Designing a minibinder for a CheW-like domain

The target is a CheW-like domain-containing protein from an unclassified Desulfurococcales archaeon, possibly just one domain of it.

Target sequence: MSDKNSVQLITFKIGDNVYAVDIQSVREVVETKDIAKLPRENSYIEGIMNLRGRIVTLINLSEVLGIPTALENKKNSKYKVLISMNDNNRGAIGFIVDHVLGVLRVSKSDIEKPPLSSSGIVKGVVKSDKGLIVILDINRLISNLGLEGGSALEQ

Starting binder, 63 residues: MTMEELLEAYKENRDEETREAGREYFRENPDEDITLDLEDGTLDILTAFLMLRRAARGEYYED

The site is mostly β-strand, taking in the target's S6, Q8, I10, R27 to E31 and H99 to R105, with I23 and Q24 on a neighbouring helix. Every structure and binding outcome here is a computed estimate, not a measurement. Substitutions are always in the binder, and each variant is compared with the reference, the best design so far. At first that is the starting binder, which has no reliable placement on the target.

1. Does the variant with G41E, L43N and L46V outperform the reference in predicted binding? No, it underperforms and is dropped. A flexible loop glycine becomes acidic, while two leucines in the binder's third helix become polar or smaller. Less hydrophobic surface could be a handicap, but neither design docks convincingly enough to tell.

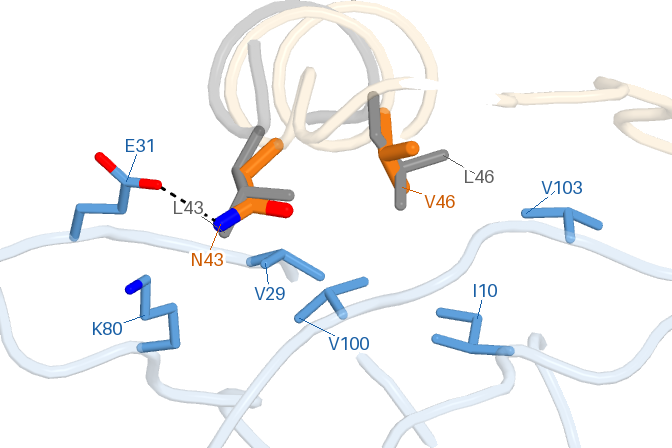
Binder L43N and L46V near target I10, V29, E31, K80, V100 and V103, with old side chains gray, new ones orange and target residues blue. Throughout, dashed lines are the polar contacts of just the one model drawn; the text goes by what most predictions agree on, which may be fewer bonds.

2. How is predicted binding affected by D33Q, L50Q and M51D? Negatively, so the reference stays. A loop aspartate loses its charge, and two oily side chains in the third helix turn polar. These would be costlier to bury, though without a dependable pose that remains conjecture.

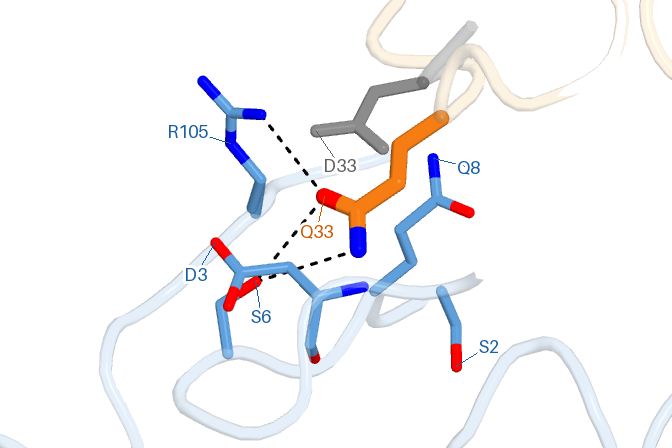
Binder D33Q with target S2, D3, S6, Q8 and R105.

3. Is the variant with D33V, D40Y, T47I and M51K predicted to be an improvement? No, a step backward, and it is discarded. Two loop acids give way to more hydrophobic residues, and the third helix gains an isoleucine and a lysine. The binder still finds no settled position, so no contact accounts for the decline.

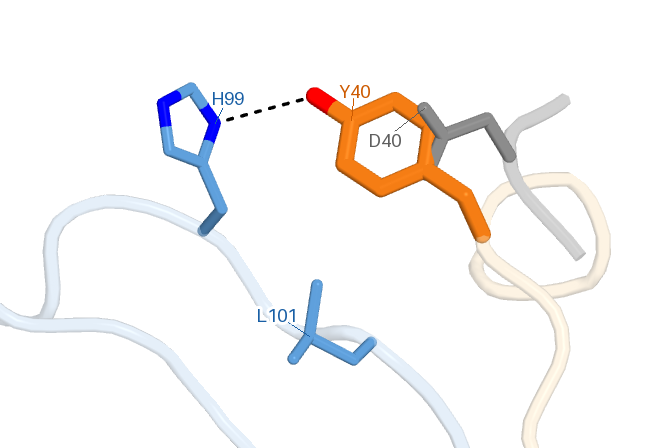
Binder D40Y with target H99 and L101, the old binder overlaid on the new pose.

4. True or false: with D31S, D37L and R54L, predicted binding falls short of the reference? True, so none is kept. Two loop aspartates and an arginine in the third helix all lose their charge. Docking stays uncertain, leaving the cause open.

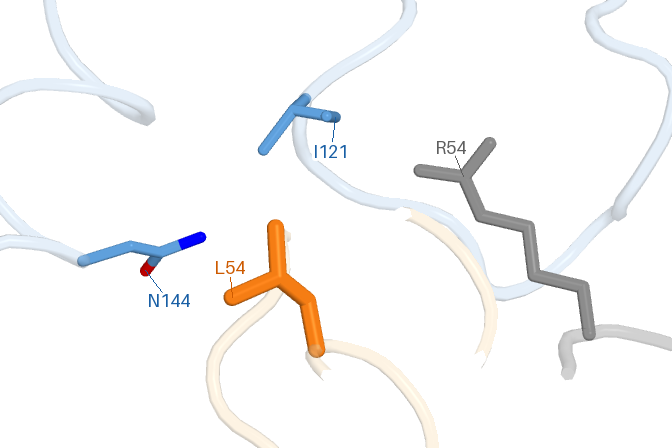
Binder R54L with target I121 and N144, the old binder overlaid on the new pose.

5. What do L38M and L43R do to the modelled interaction? Nothing notable, and the reference stands. The loop substitution is conservative, whereas the other puts a charge in the third helix. A tie between two designs that cannot be reliably placed says little about either position.

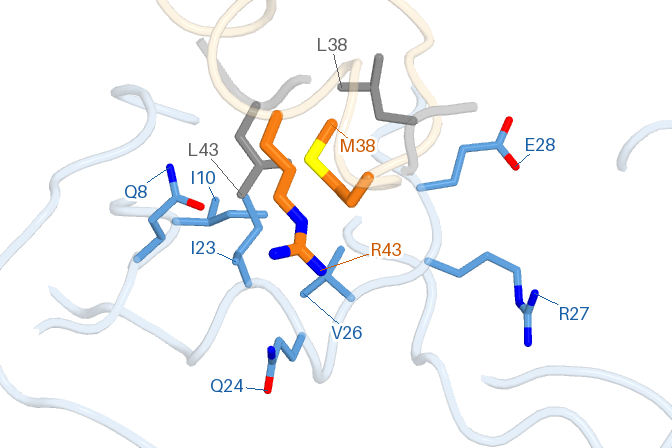
Binder L38M and L43R with target Q8, I10, I23, Q24 and V26 to E28, the old binder overlaid on the new pose.

6. Is the variant with D31S, T35A, L36R and T47A expected to be a stronger binder? No, weaker, and it is set aside. The loop loses an acid and trades a leucine for arginine, while threonines in the loop and third helix lose their hydroxyls. Again there are no trustworthy contacts to interpret.

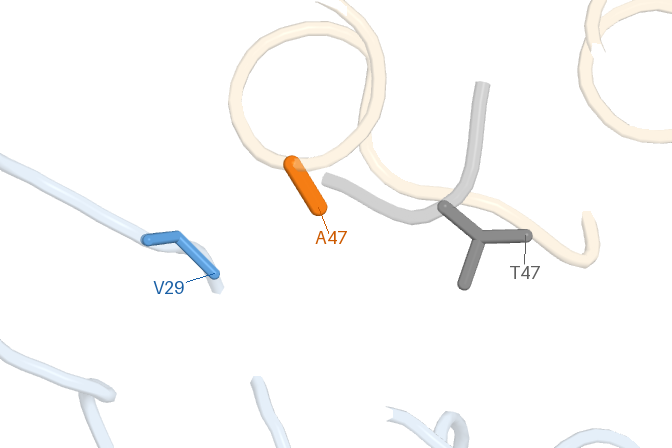
Binder T47A with target V29, the old binder overlaid on the new pose.

7. Does the variant with E8R, E32Q, I34L and Y61F outperform the reference in the predictions? Yes, by a wide margin, and it becomes the reference. A credible pose now appears, with the binder's loop residue L34 lying against target I23 and making a backbone hydrogen bond to target Q8. Binder Q32 only grazes that glutamine, F61 brushes target R27, and R8, in the first helix, makes no lasting contact. Leucine branches farther from the backbone than isoleucine and may fit the loop better here, but the gain belongs to all four substitutions together.

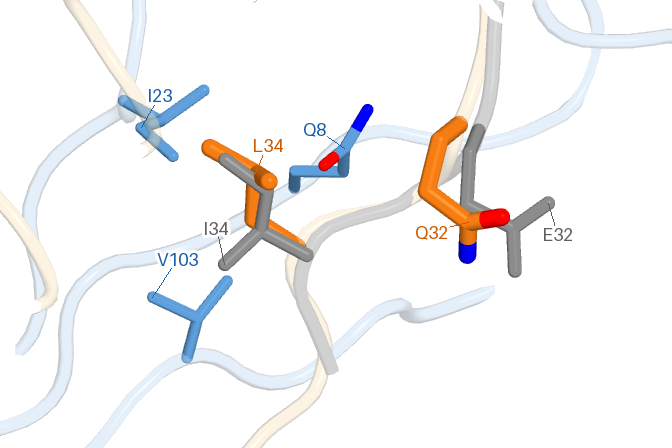
Binder I34L and E32Q with target Q8, I23 and V103.

8. How do D33Y, L34Q and L50T affect predicted binding? Very negatively, and the reference is retained. Binder D33 had formed a salt bridge with target R105, while L34 and L50 both covered target I23. Tyrosine cannot supply the charge, and glutamine and threonine are poorer partners for an oily side chain. The pose dissolves, plausibly because both kinds of attraction go at once.

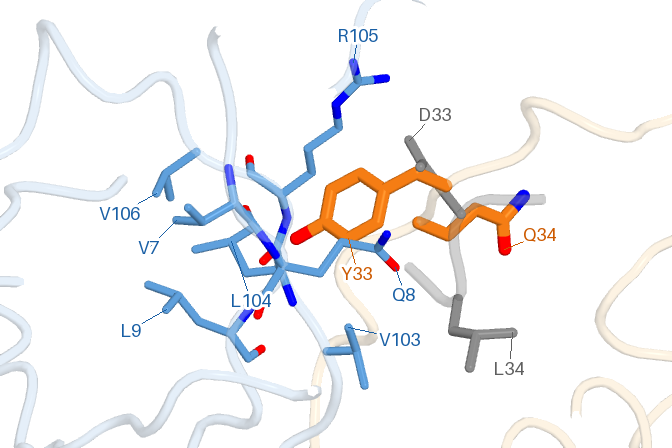
Binder D33Y and L34Q with target V7 to L9 and V103 to V106, the variant overlaid on the earlier pose.

9. Do D33E and L50I make for a predicted improvement? Yes, and both are carried forward. The longer E33 rests along target L104 and R105 and hydrogen-bonds to the R105 backbone, while binder D31 takes over the salt bridge. In the third helix, I50 reaches target I10 as well as I23. The pose shifts too: binder L34 leaves target Q8 and I23, Q32 picks up a backbone hydrogen bond to Q8, and binder L36 loses its backbone pairing with target V103. Keeping the chemistry while changing the shape seems to allow a better fit.

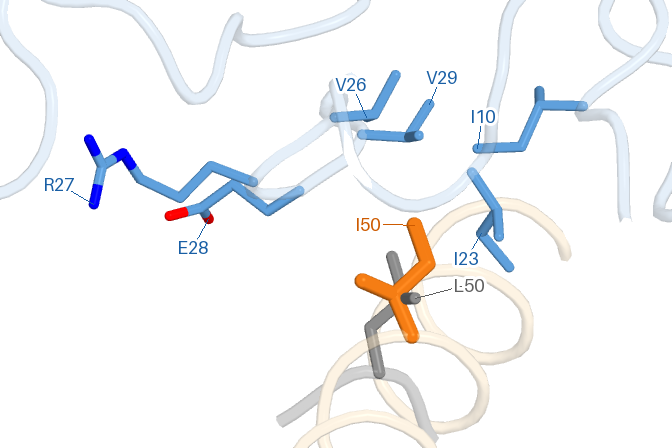
Binder L50I with target I10, I23 and V26 to V29.

10. True or false: with E4M, E17S, R27Y and L38D, the binder is predicted to bind less well? False; it is predicted to bind better, and becomes the reference. The first three sit in the binder's first two helices, with no persistent target contact before or after. In the loop, D38 newly skims target H99, which hardly explains the gain. An effect on the binder's own fold is possible.

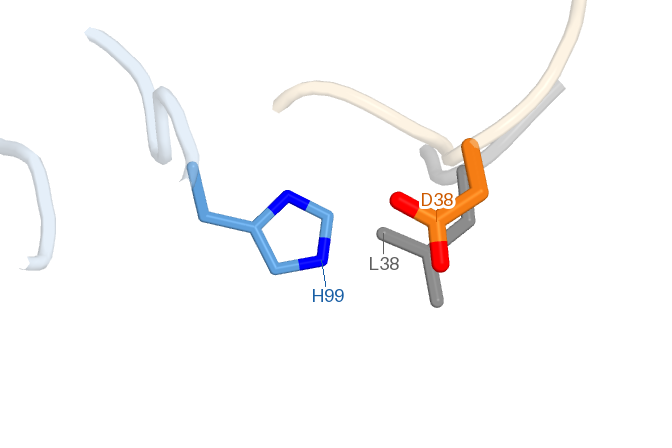
Binder L38D with target H99.

11. What happens to the modelled interaction with D31G, Q32S, D38L and E62R? It holds about level, so the reference is unchanged. Glycine at binder position 31 gives up the salt bridge to target R105 but also removes a like charge near target D3, and these may offset each other. S32 preserves the hydrogen bond to target Q8, as a backbone interaction can. Binder L38 faintly touches target V100 and L101 instead of H99, and R62 loses a marginal contact with target M85.

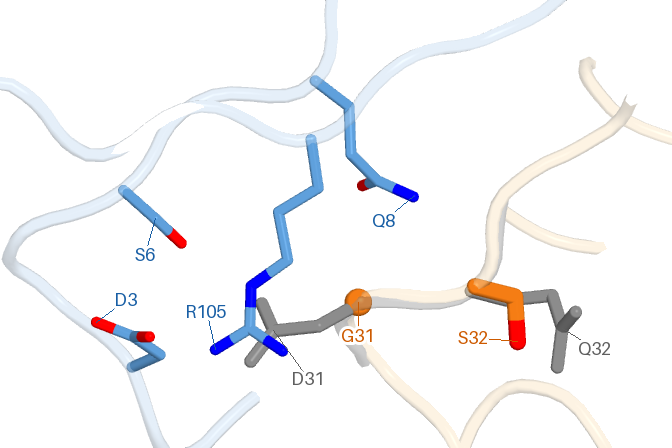
Binder D31G and Q32S with target D3, S6, Q8 and R105.

12. Is the variant with L34E and I50L a stronger binder in the predictions? No, far weaker, and it is rejected. In the reference, binder L34 pairs its backbone with target V103 and leans on that valine, while I50 covers target I10 and I23. The variant has no reliable pose. Since leucine at 50 supported a pose in variant 7, the likelier culprit is the charge placed against the valine.

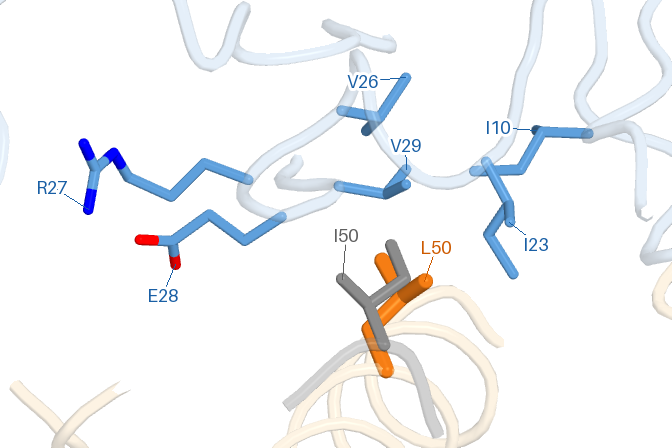
Binder I50L with target I10, I23 and V26 to V29.

13. Does the variant with Q32H, L36F, R53I and E59Q outperform the reference in modelled binding? No, it underperforms badly and goes no further. Binder H32 keeps the backbone bond to target Q8. F36, like the leucine, lies across target V100 to G102 and pairs with the L101 backbone, and Q59 loses only a glancing contact with target Q24. The clearest loss is in the third helix, where R53 hydrogen-bonded to target Q8 and pressed against I23. Isoleucine cannot make that bond and scarcely reaches either residue, which may explain much of the drop.

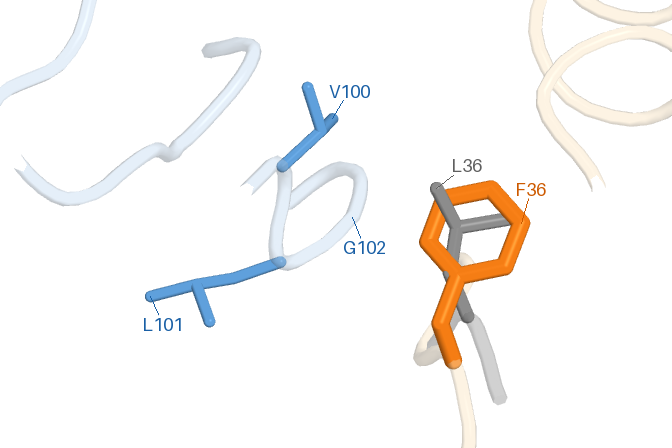
Binder L36F with target V100, L101 and G102.

14. How is predicted binding affected by E33R, R53V and R57M? Very negatively, so the reference remains. Binder R33 finds a salt bridge with target D129 but abandons R105, as might be expected of two positive charges. Binder P30 gains a backbone hydrogen bond to R105, while D31 stops resting against it. In the third helix, V53 keeps target I23 but loses the bond to Q8, and M57 loses the bond to target S2. The new polar contacts apparently fail to repay the old.

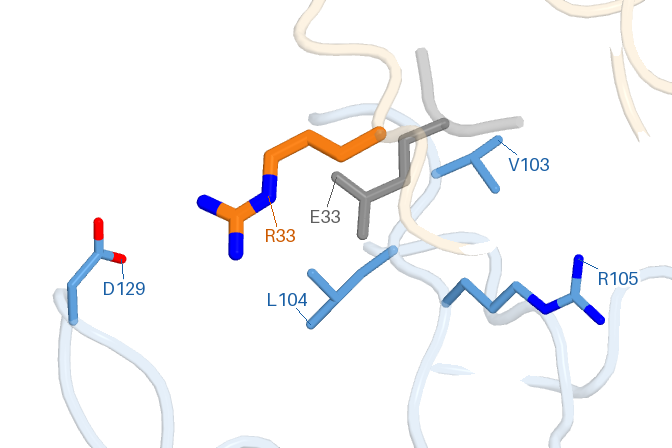
Binder E33R with target V103, L104, R105 and D129.

15. Are E39S, G41D and T42S predicted to improve on the reference? Yes, and this variant replaces it. These binder positions lie where the loop enters the third helix, and none holds a target contact before or after. Serine and aspartate often stabilise the start of a helix, so the benefit could be structural, but the contacts do not explain it.

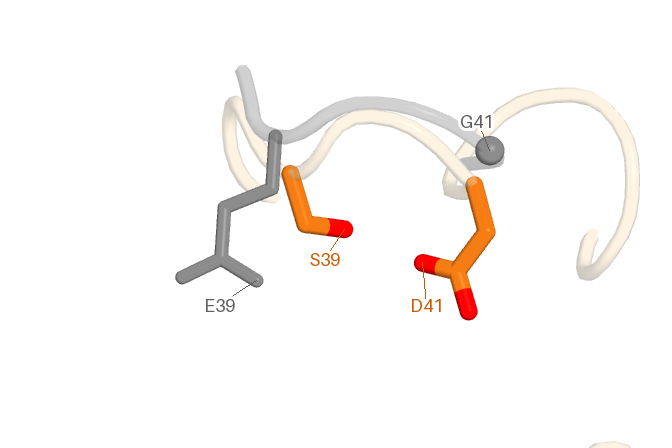
Binder G41D and E39S, with no target residue close enough to draw.

16. True or false: with L34F, L36E, L43I and R57S, predicted binding no longer matches the reference? True, it falls far below, and the variant is dropped. Binder F34 preserves the contacts with target V103. E36 keeps its backbone pairing but loses target G102 and puts a charge beside V100 and L101. Binder I43 still meets target V29, E31 and V100, exchanging K80 for V30. S57 lacks the arginine's hydrogen bond, which in this reference goes to target Q8. Positions 36 and 57 are the natural suspects, though neither is tested alone.

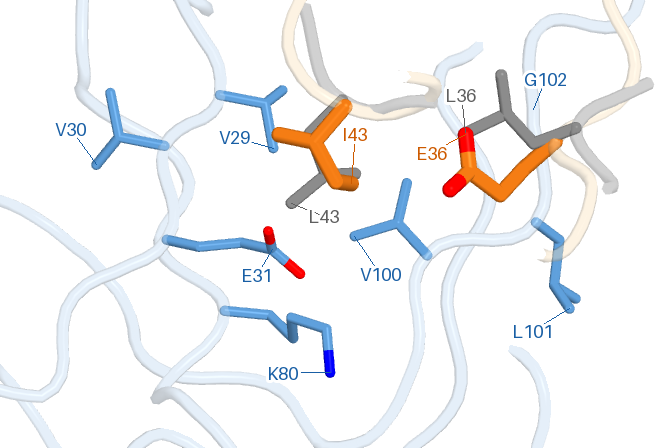
Binder L43I and L36E with target V29 to E31, K80 and V100 to G102.

17. What do D31S, Q32D, L36K and D63E do to the modelled interaction? They loosen it greatly, and none is adopted. Binder S31 still lies against target R105, D32 keeps the backbone bond to target Q8, and position 63 stays clear of the target. K36, like the glutamate before it, holds the backbone pairing but loses target G102. Both charges feature in large declines, suggesting that this hydrophobic stretch tolerates neither.

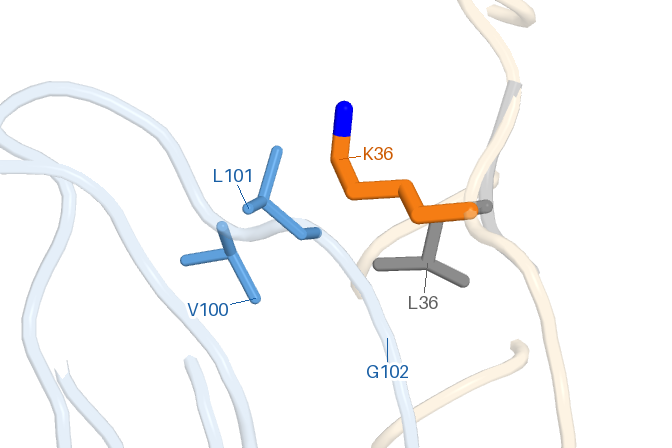
Binder L36K with target V100, L101 and G102.

The best design overall is variant 15, which accumulates the substitutions of variants 7, 9, 10 and 15. It is predicted to bind far better than the start, with a confidently modelled interface.

Final binder: MTMMELLRAYKENRDESTREAGREYFYENPDQELTLDDSDDSLDILTAFIMLRRAARGEYFED

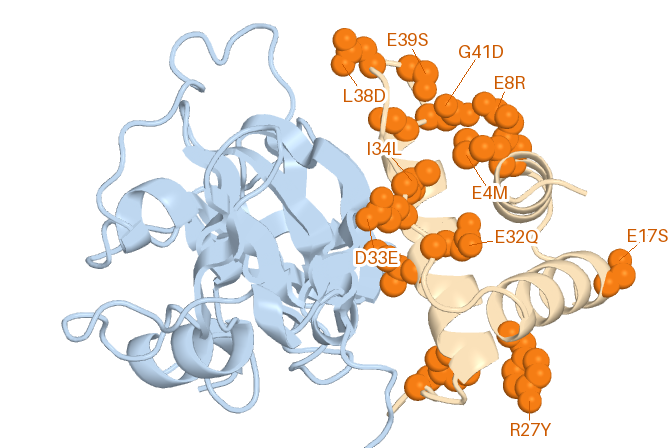
The final complex, with the target pale blue, the binder pale orange and side chains that differ from the start as orange spheres.

So what does this target want? The predictions favor a binder loop running alongside the target's V100 to R105 strand. Binder positions 34 and 36 pair their backbones with target V103 and L101, and leucine serves well at both. Glutamate at 33 suits target L104 and the R105 backbone, while binder positions 31 and 32 appear more forgiving.

They also favor a largely hydrophobic face on the binder's third helix: L43 and L46 against target V29, and F49 and I50 over target I23, reaching V103 and I10 respectively. Binder T47 and R54 hydrogen-bond to the target backbone at V29 and V26, and long arginines at 53 and 57 bond to target Q8.

The things to avoid, inferred from substitutions made in groups, are polar or charged side chains at binder position 34, either charge at 36, a positive charge at 33, and shorter, uncharged replacements for the arginines at 53 and 57.